Side-chain replacements in a minibinder against a Vibrio AAA family ATPase

A methionine projects from a helix of the target, an AAA family ATPase from Vibrio parahaemolyticus, and offers a flexible, nonpolar surface to a partner. The starting design, a 73-residue minibinder, gathered side chains from two strands and a helix around it. All structures and effects described here were computed, and binding was never measured.

Target sequence: MIEAHREQIGGTSGGGGSGGGGSDDDDKAGSKKIILTIGCPGSGKSTWAREFIAKNPGFYNINRDDYRQSIMAHEERDEYKYTKKKEGIVTGMQFDTAKSILYGGDSVKGVIISDTNLNPERRLAWETFAKEYG

Starting binder: SPERNRLTIVVYIDGMELRVGVEPAESDRPSERMIRSLVRSIADFFRRTSGVDFRVEAYSGGRLVEEVVVKAQ

Predicted starting complex, target first:
């Protein structure tokens, strides 16, 4: 069973304890977690994720890395579509990465998706992923 | 060091270089079994969805530790 949780980052009201289910330490037996950090660029998401992992063995941080690419820039008018296509492909890679880690045995407790996750559609996609593969 | 433990998955496909980073706990390195399983899963995803030649590489601490080359059928 995989449960998705949200973690607001950046010192806003509702701090690190909000965004999850109503249960703090009452996780169901055998459940694994997907934690979505939510916060603007520069809000401390990576720092939070590293601190969480240090305190919580079995968690893995997954983020979208910057990429260097040989893009054939042959149509500038399609730059928006190309960027959006690439974003979707990387999101698919993140899903497969998370899936492979979460199926890695009982020592794995969960993953942190340490992107901004400010887009509600992306948050919903991760929550749907947790239900479908959990 | 977080950088030492970082696993980076790179896919070279269609003139693109796509990257996802994975960081374990400082004391834990991803096992070779986990790395191989991850690379294989990503390769299967692109095999099912792309229809073109591609390559998947995994780097741990900056060193190439796994590679799969896939040819389009």
């Amino acid at each position: 069973m995989i449960e998705a949780h949200r973690e607001q980052i950046g010192g806003t009201s509702g701090g690190g304890g909000s965004g999850g289910g109503g249960s703090d330490d009452d996780d169901k037996a055998g459940s694994k977690k997907i934690i979505l950090t939510i916060g603007c660029p520069g809000s401390g998401k990576s720092t939070w994720a590293r601190e969480f992992i240090a305190k919580n063995p079995g968690f893995y941080n997954i983020n979208r890395d910057d990429y260097r690419q040989s893009i054939m820039a042959h149509e500038e008018r399609d730059e928006y579509k190309y960027t959006k296509k690439k974003e979707g492909i990387v999101t698919g890679m993140q899903f497969d990465t998370a899936k492979s880690i979460l199926y890695g045995g009982d020592s794995v407790k969960g993953v942190i998706i340490s992107d901004t996750n400010l887009n509600p559609e992306r948050r919903l996609a991760w929550e749907t992923f947790a239900k479908e593969y959990g | 060091s977080p950088e030492r433990n970082r696993l980076t998955i790179v896919v070279y496909i269609d003139g693109m270089e796509l990257r996802v980073g994975v960081e374990p706990a400082e004391s834990d390195r991803p096992s070779e079994r986990m790395i191989r399983s991850l690379v294989r899963s990503i390769a299967d995803f692109f095999r099912r969805t792309s229809g073109v030649d591609f390559r998947v590489e995994a780097y741990s601490g900056g060193r190439l530790v796994e590679e799969v080359v896939v040819k389009a059928q």

In the starting model this methionine, target M93, lay against binder V11, L18, V20 and F46. The binder's second strand made backbone hydrogen bonds with target N61 and N63, while its helix rested along the target helix from I89 to S100. Each step made one replacement in the baseline, meaning the best binder up to that point.

1. P2N changed a loop proline that rested against target R50. Next to the baseline, the variant was predicted to bind about equally well, and it was not kept. The asparagine found no lasting partner, while binder L18 gained a contact with target Y67. The proline contact probably contributed little.

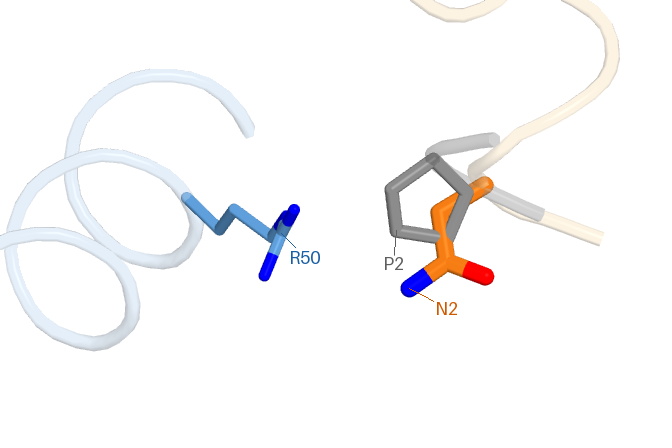
P2N near target R50, with the old side chain in gray, the new one in orange and the target residue in blue. Throughout, dashed lines are the polar contacts of just the one model drawn; the description keeps to bonds found in a majority of the models.

2. G15N added a side chain to a loop glycine whose backbone hydrogen-bonded to that of target S70. The replacement made predicted binding weaker, and glycine stayed. The variant could not be placed reliably on the target. The loop may depend on the small size or backbone freedom of glycine.

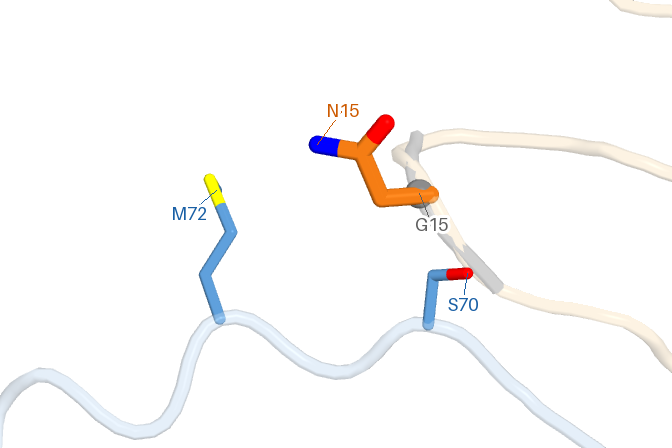
G15N laid onto the earlier design's pose, with target S70 and M72.

3. G21L altered the second strand where its backbone paired with target N63. With leucine included, the binder was expected to underperform the baseline, which was retained. No dependable arrangement of the complex emerged. One possibility is that leucine was too bulky for the space beside the paired strands.

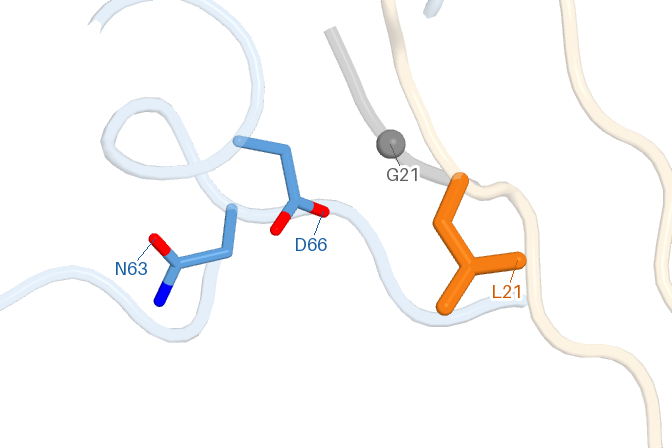
G21L with target N63 and D66.

4. S50Q lengthened a loop serine that had no regular contact with the target. Introducing it gave tighter computed binding, and the variant became the baseline. The glutamine just reached target I89. Binder I9 met target M93 as binder L18 left it, the backbone of binder G15 bonded to target H74, and binder R6 approached the like-charged target R50. The longer reach may have helped, although these mixed shifts offered no single explanation.

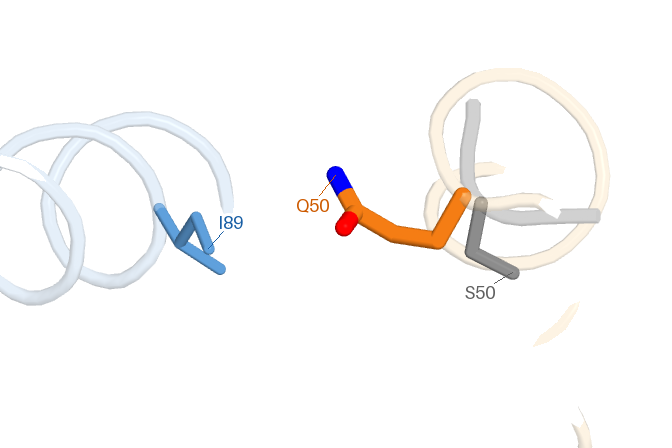
S50Q with target I89.

5. G21P put proline at the strand position that shared a backbone hydrogen bond with target N63. Next to the baseline, this variant was predicted to bind far worse, and it was discarded. Its placement was uncertain. Proline lacks an amide hydrogen and restricts the backbone, so it probably disrupted the pairing between the strands.

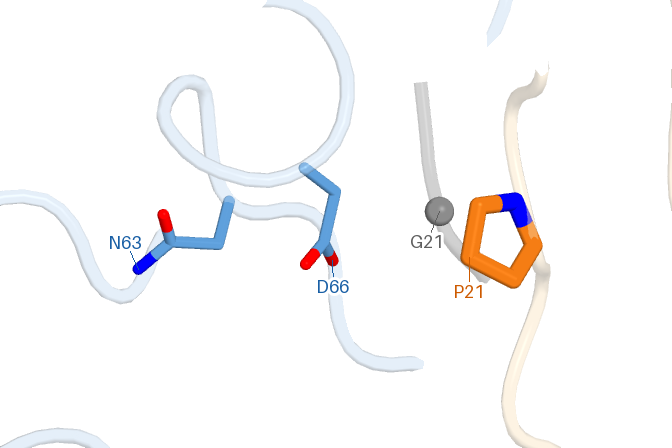
G21P with target N63 and D66.

6. V22N exchanged a strand valine lying against target Y60 and I101 for asparagine. This made modelled binding much weaker, so valine remained. The model gave no trustworthy complex. An amide between an aromatic ring and an aliphatic side chain would likely give up bonds to water with little in return.

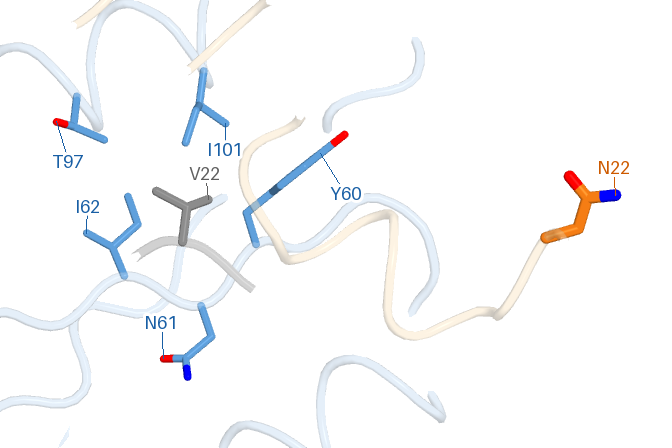
V22N laid onto the earlier design's pose, with target Y60, N61, I62, T97 and I101.

7. F45Y added a hydroxyl to a helix phenylalanine that covered target G92 and D96. With tyrosine included, the binder was expected to track the baseline closely, and the replacement was not adopted. The ring kept both contacts, although binder G15 lost its bond to target H74. The shared ring apparently mattered more than the hydroxyl.

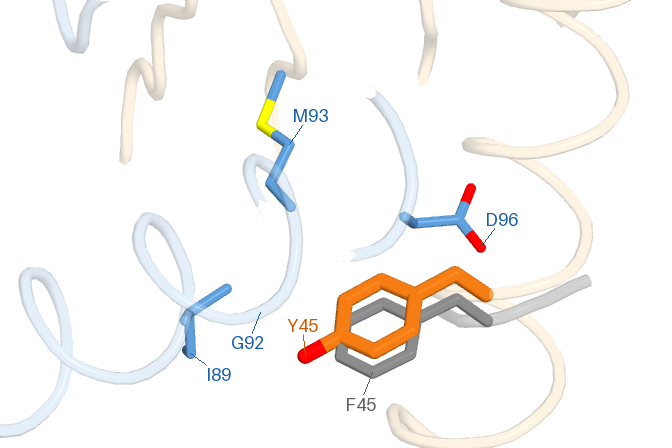
F45Y with target I89, G92, M93 and D96.

8. S41R replaced a helix serine that hydrogen-bonded to target D96 and S100. Introducing arginine gave looser predicted binding, and serine was retained. The arginine leaned on target S100 but made neither bond. Binder R19 gained packing and a backbone bond with target D65, whereas binder R6 lost a salt bridge to target D66 and binder G15 its bond to target H74. A short hydroxyl side chain probably fitted here better than a long cation, despite the nearby acid.

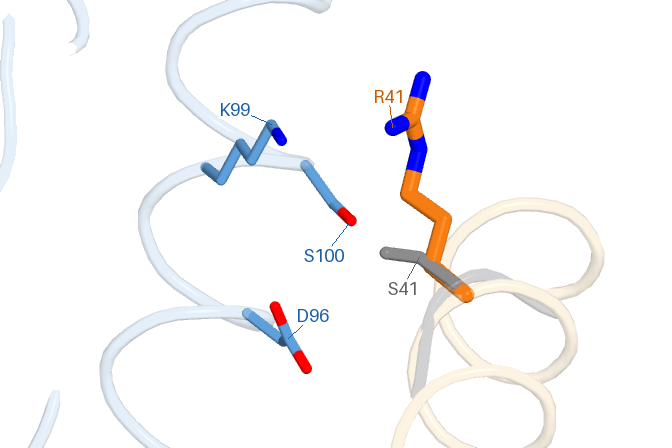
S41R with target D96, K99 and S100.

9. E17W changed a strand glutamate that touched target S70 and bonded to it through the backbone. Compared with the baseline, the variant bound far worse in the prediction and was dropped. No reliable structure was available to explain the loss, though the large indole may have crowded this end of the strand.

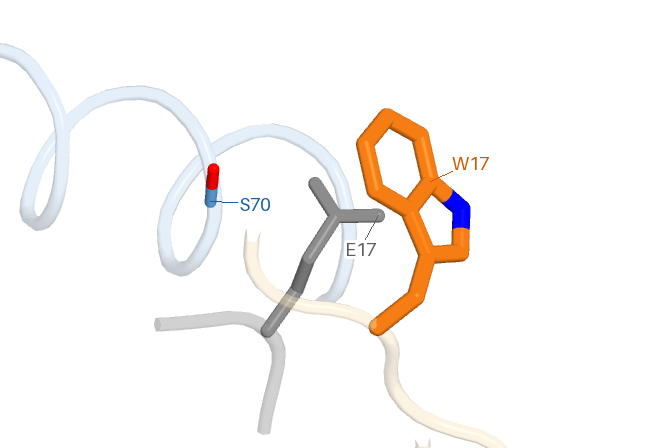
E17W with target S70.

10. L38I moved the branch point of a helix side chain that sat against target T97 and S100. It made predicted binding stronger and joined S50Q in the baseline. Isoleucine kept both contacts and added target I101. Binder S37 formed hydrogen bonds to target S100, and binder L18 returned to target M93 in place of binder I9. Binder R6 left target R50, and binder G15 released target H74. A closer fit between the helices, perhaps with less charge repulsion, was a plausible cause.

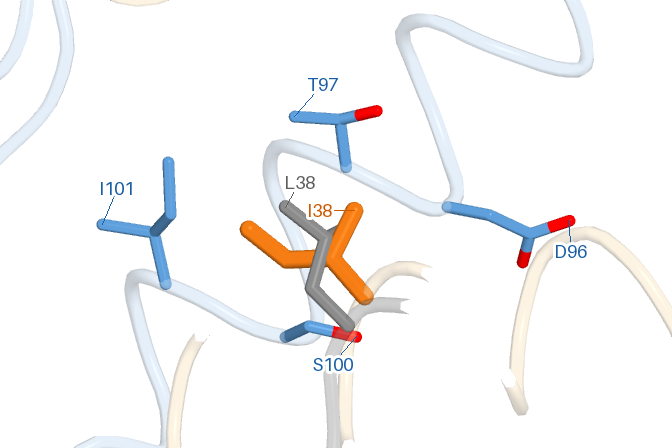
L38I with target D96, T97, S100 and I101.

11. I42R replaced a helix isoleucine in light contact with target M93, D96 and T97. With arginine included, the binder was expected to fall far below the baseline, and isoleucine stayed. The model could not settle on a binding arrangement. A long, charged side chain probably could not be accommodated between the helices, however modest the original contacts had looked.

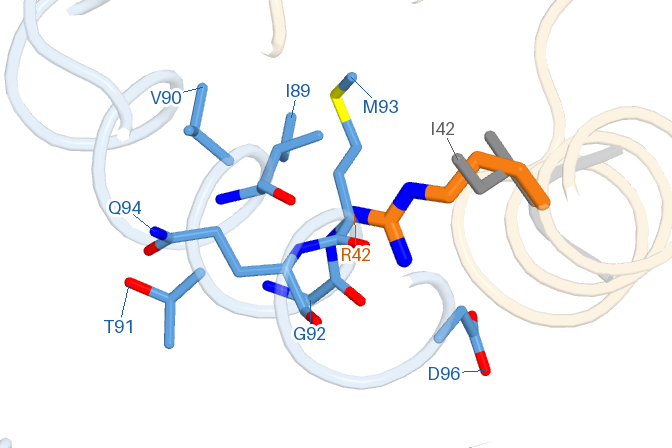
I42R laid onto the earlier design's pose, with target residues including I89, M93 and D96.

12. I38H put histidine at the helix position that now met target T97, S100 and I101. Introducing it gave much looser computed binding, and the baseline stood. The binder's position became doubtful. Since both leucine and isoleucine had been accommodated, this surface seemed to prefer an aliphatic group to a flat, polar ring.

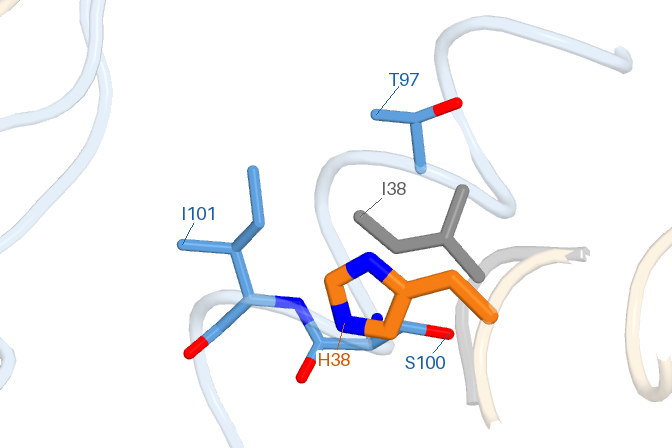
I38H laid onto the earlier design's pose, with target T97, S100 and I101.

13. F46H changed a helix phenylalanine that pressed against target I89 and M93. Next to the baseline, the variant was predicted to bind far worse and was set aside. It yielded no convincing complex. Histidine preserved an aromatic ring, but its polar nitrogens were probably a poor match for these nonpolar neighbors.

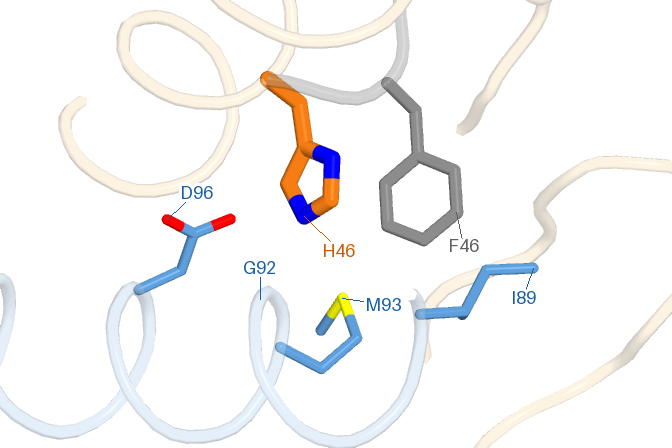
F46H with target I89, G92, M93 and D96.

14. F46L substituted leucine for the same phenylalanine beside target I89 and M93. It made modelled binding stronger and was carried forward. Leucine itself only grazed target I89, but binder F45 now reached that residue, and binder D14 formed a salt bridge with target K85. Binder L18 lost target M93, and binder I38 lost target I101. A smaller side chain that remained nonpolar may have let its neighbors settle more favorably.

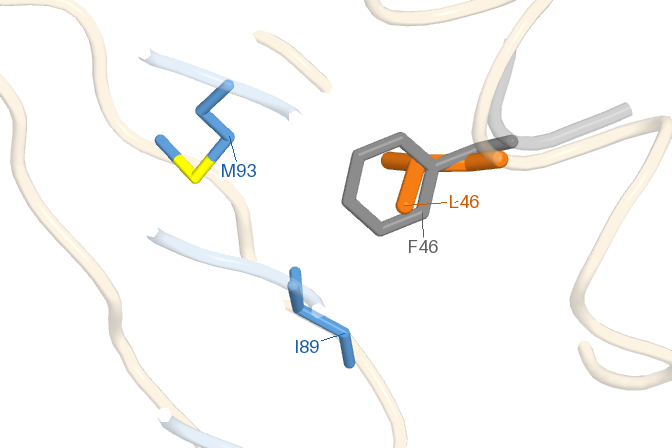
F46L with target I89 and M93.

15. G21T placed threonine where the strand glycine paired with target N63. With it included, the binder was expected to stay level with the baseline, so glycine was kept. The backbone bond survived, and the hydroxyl added a bond to the backbone of target N63. Threonine is compact and suits strands, which may explain why it was tolerated where leucine and proline, tested on earlier baselines, were not.

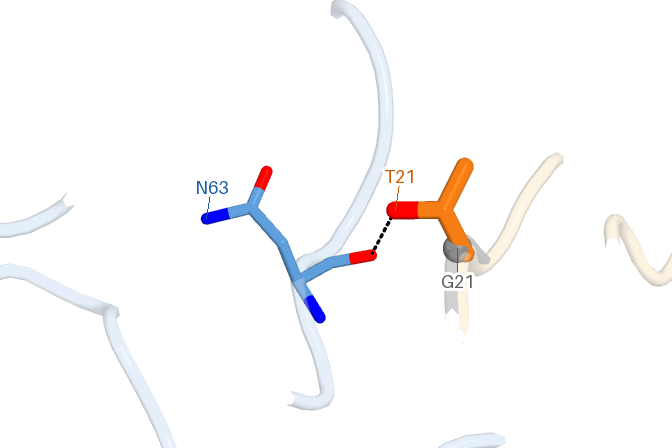
G21T with target N63.

16. I42V shortened the helix isoleucine, which by now rested on target M93. Introducing valine left predicted binding steady, and the baseline was unchanged. Valine preserved the contact. Taken with the arginine result, this suggested that a compact, nonpolar side chain mattered more than the presence of one extra carbon.

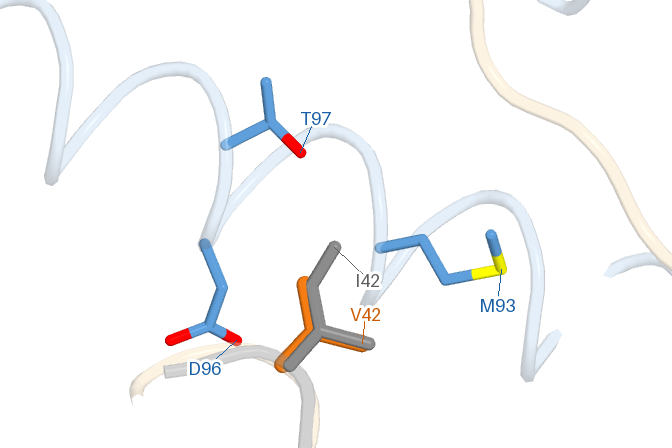
I42V with target M93, D96 and T97.

17. R19E reversed the charge of a strand residue that lay against target D65 and paired with its backbone. Next to the baseline, the variant was predicted to bind about as well, and it was not retained. The backbone bond persisted even though two acidic groups were now close together. The interaction here probably relied mainly on the backbone.

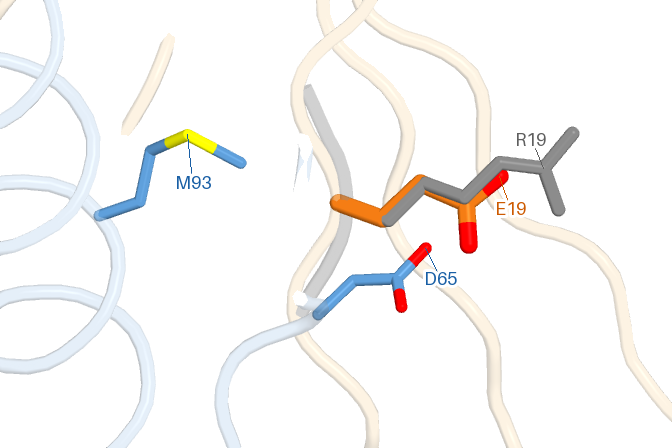
R19E with target D65 and M93.

The best design overall was S50Q+L38I+F46L. It was predicted to bind far better than the start, and its interface was modelled with confidence.

Final binder: SPERNRLTIVVYIDGMELRVGVEPAESDRPSERMIRSIVRSIADFLRRTQGVDFRVEAYSGGRLVEEVVVKAQ

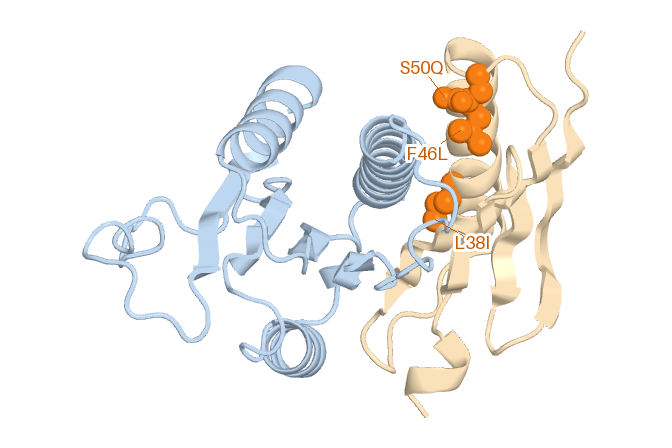
The whole final complex, with the target in pale blue, the binder in pale orange and the side chains of S50Q+L38I+F46L as orange spheres.

Against this target, the predictions favor a binder that combines strand pairing with nonpolar packing. Binder positions 19, 21 and 23 supply backbone bonds to target D65, N63 and N61. Position 19 accepts either charge, while position 21 suits glycine or threonine. Between and beside them, binder L18, V20 and V22 cover target I89, V90, M93, Y60 and I101.

On the binder helix, the predictions favor isoleucine at 38 against target T97 and S100, a small hydrogen-bonding serine at 41 beside target D96, and isoleucine or valine at 42 on target M93. Phenylalanine or tyrosine serves at 45, with leucine at 46 and glutamine at loop position 50 near target I89. The replacements to avoid are polar or charged groups at binder positions 22, 38, 42 and 46, leucine and especially proline at 21, arginine at 41, tryptophan at 17, and asparagine in place of the loop glycine at 15.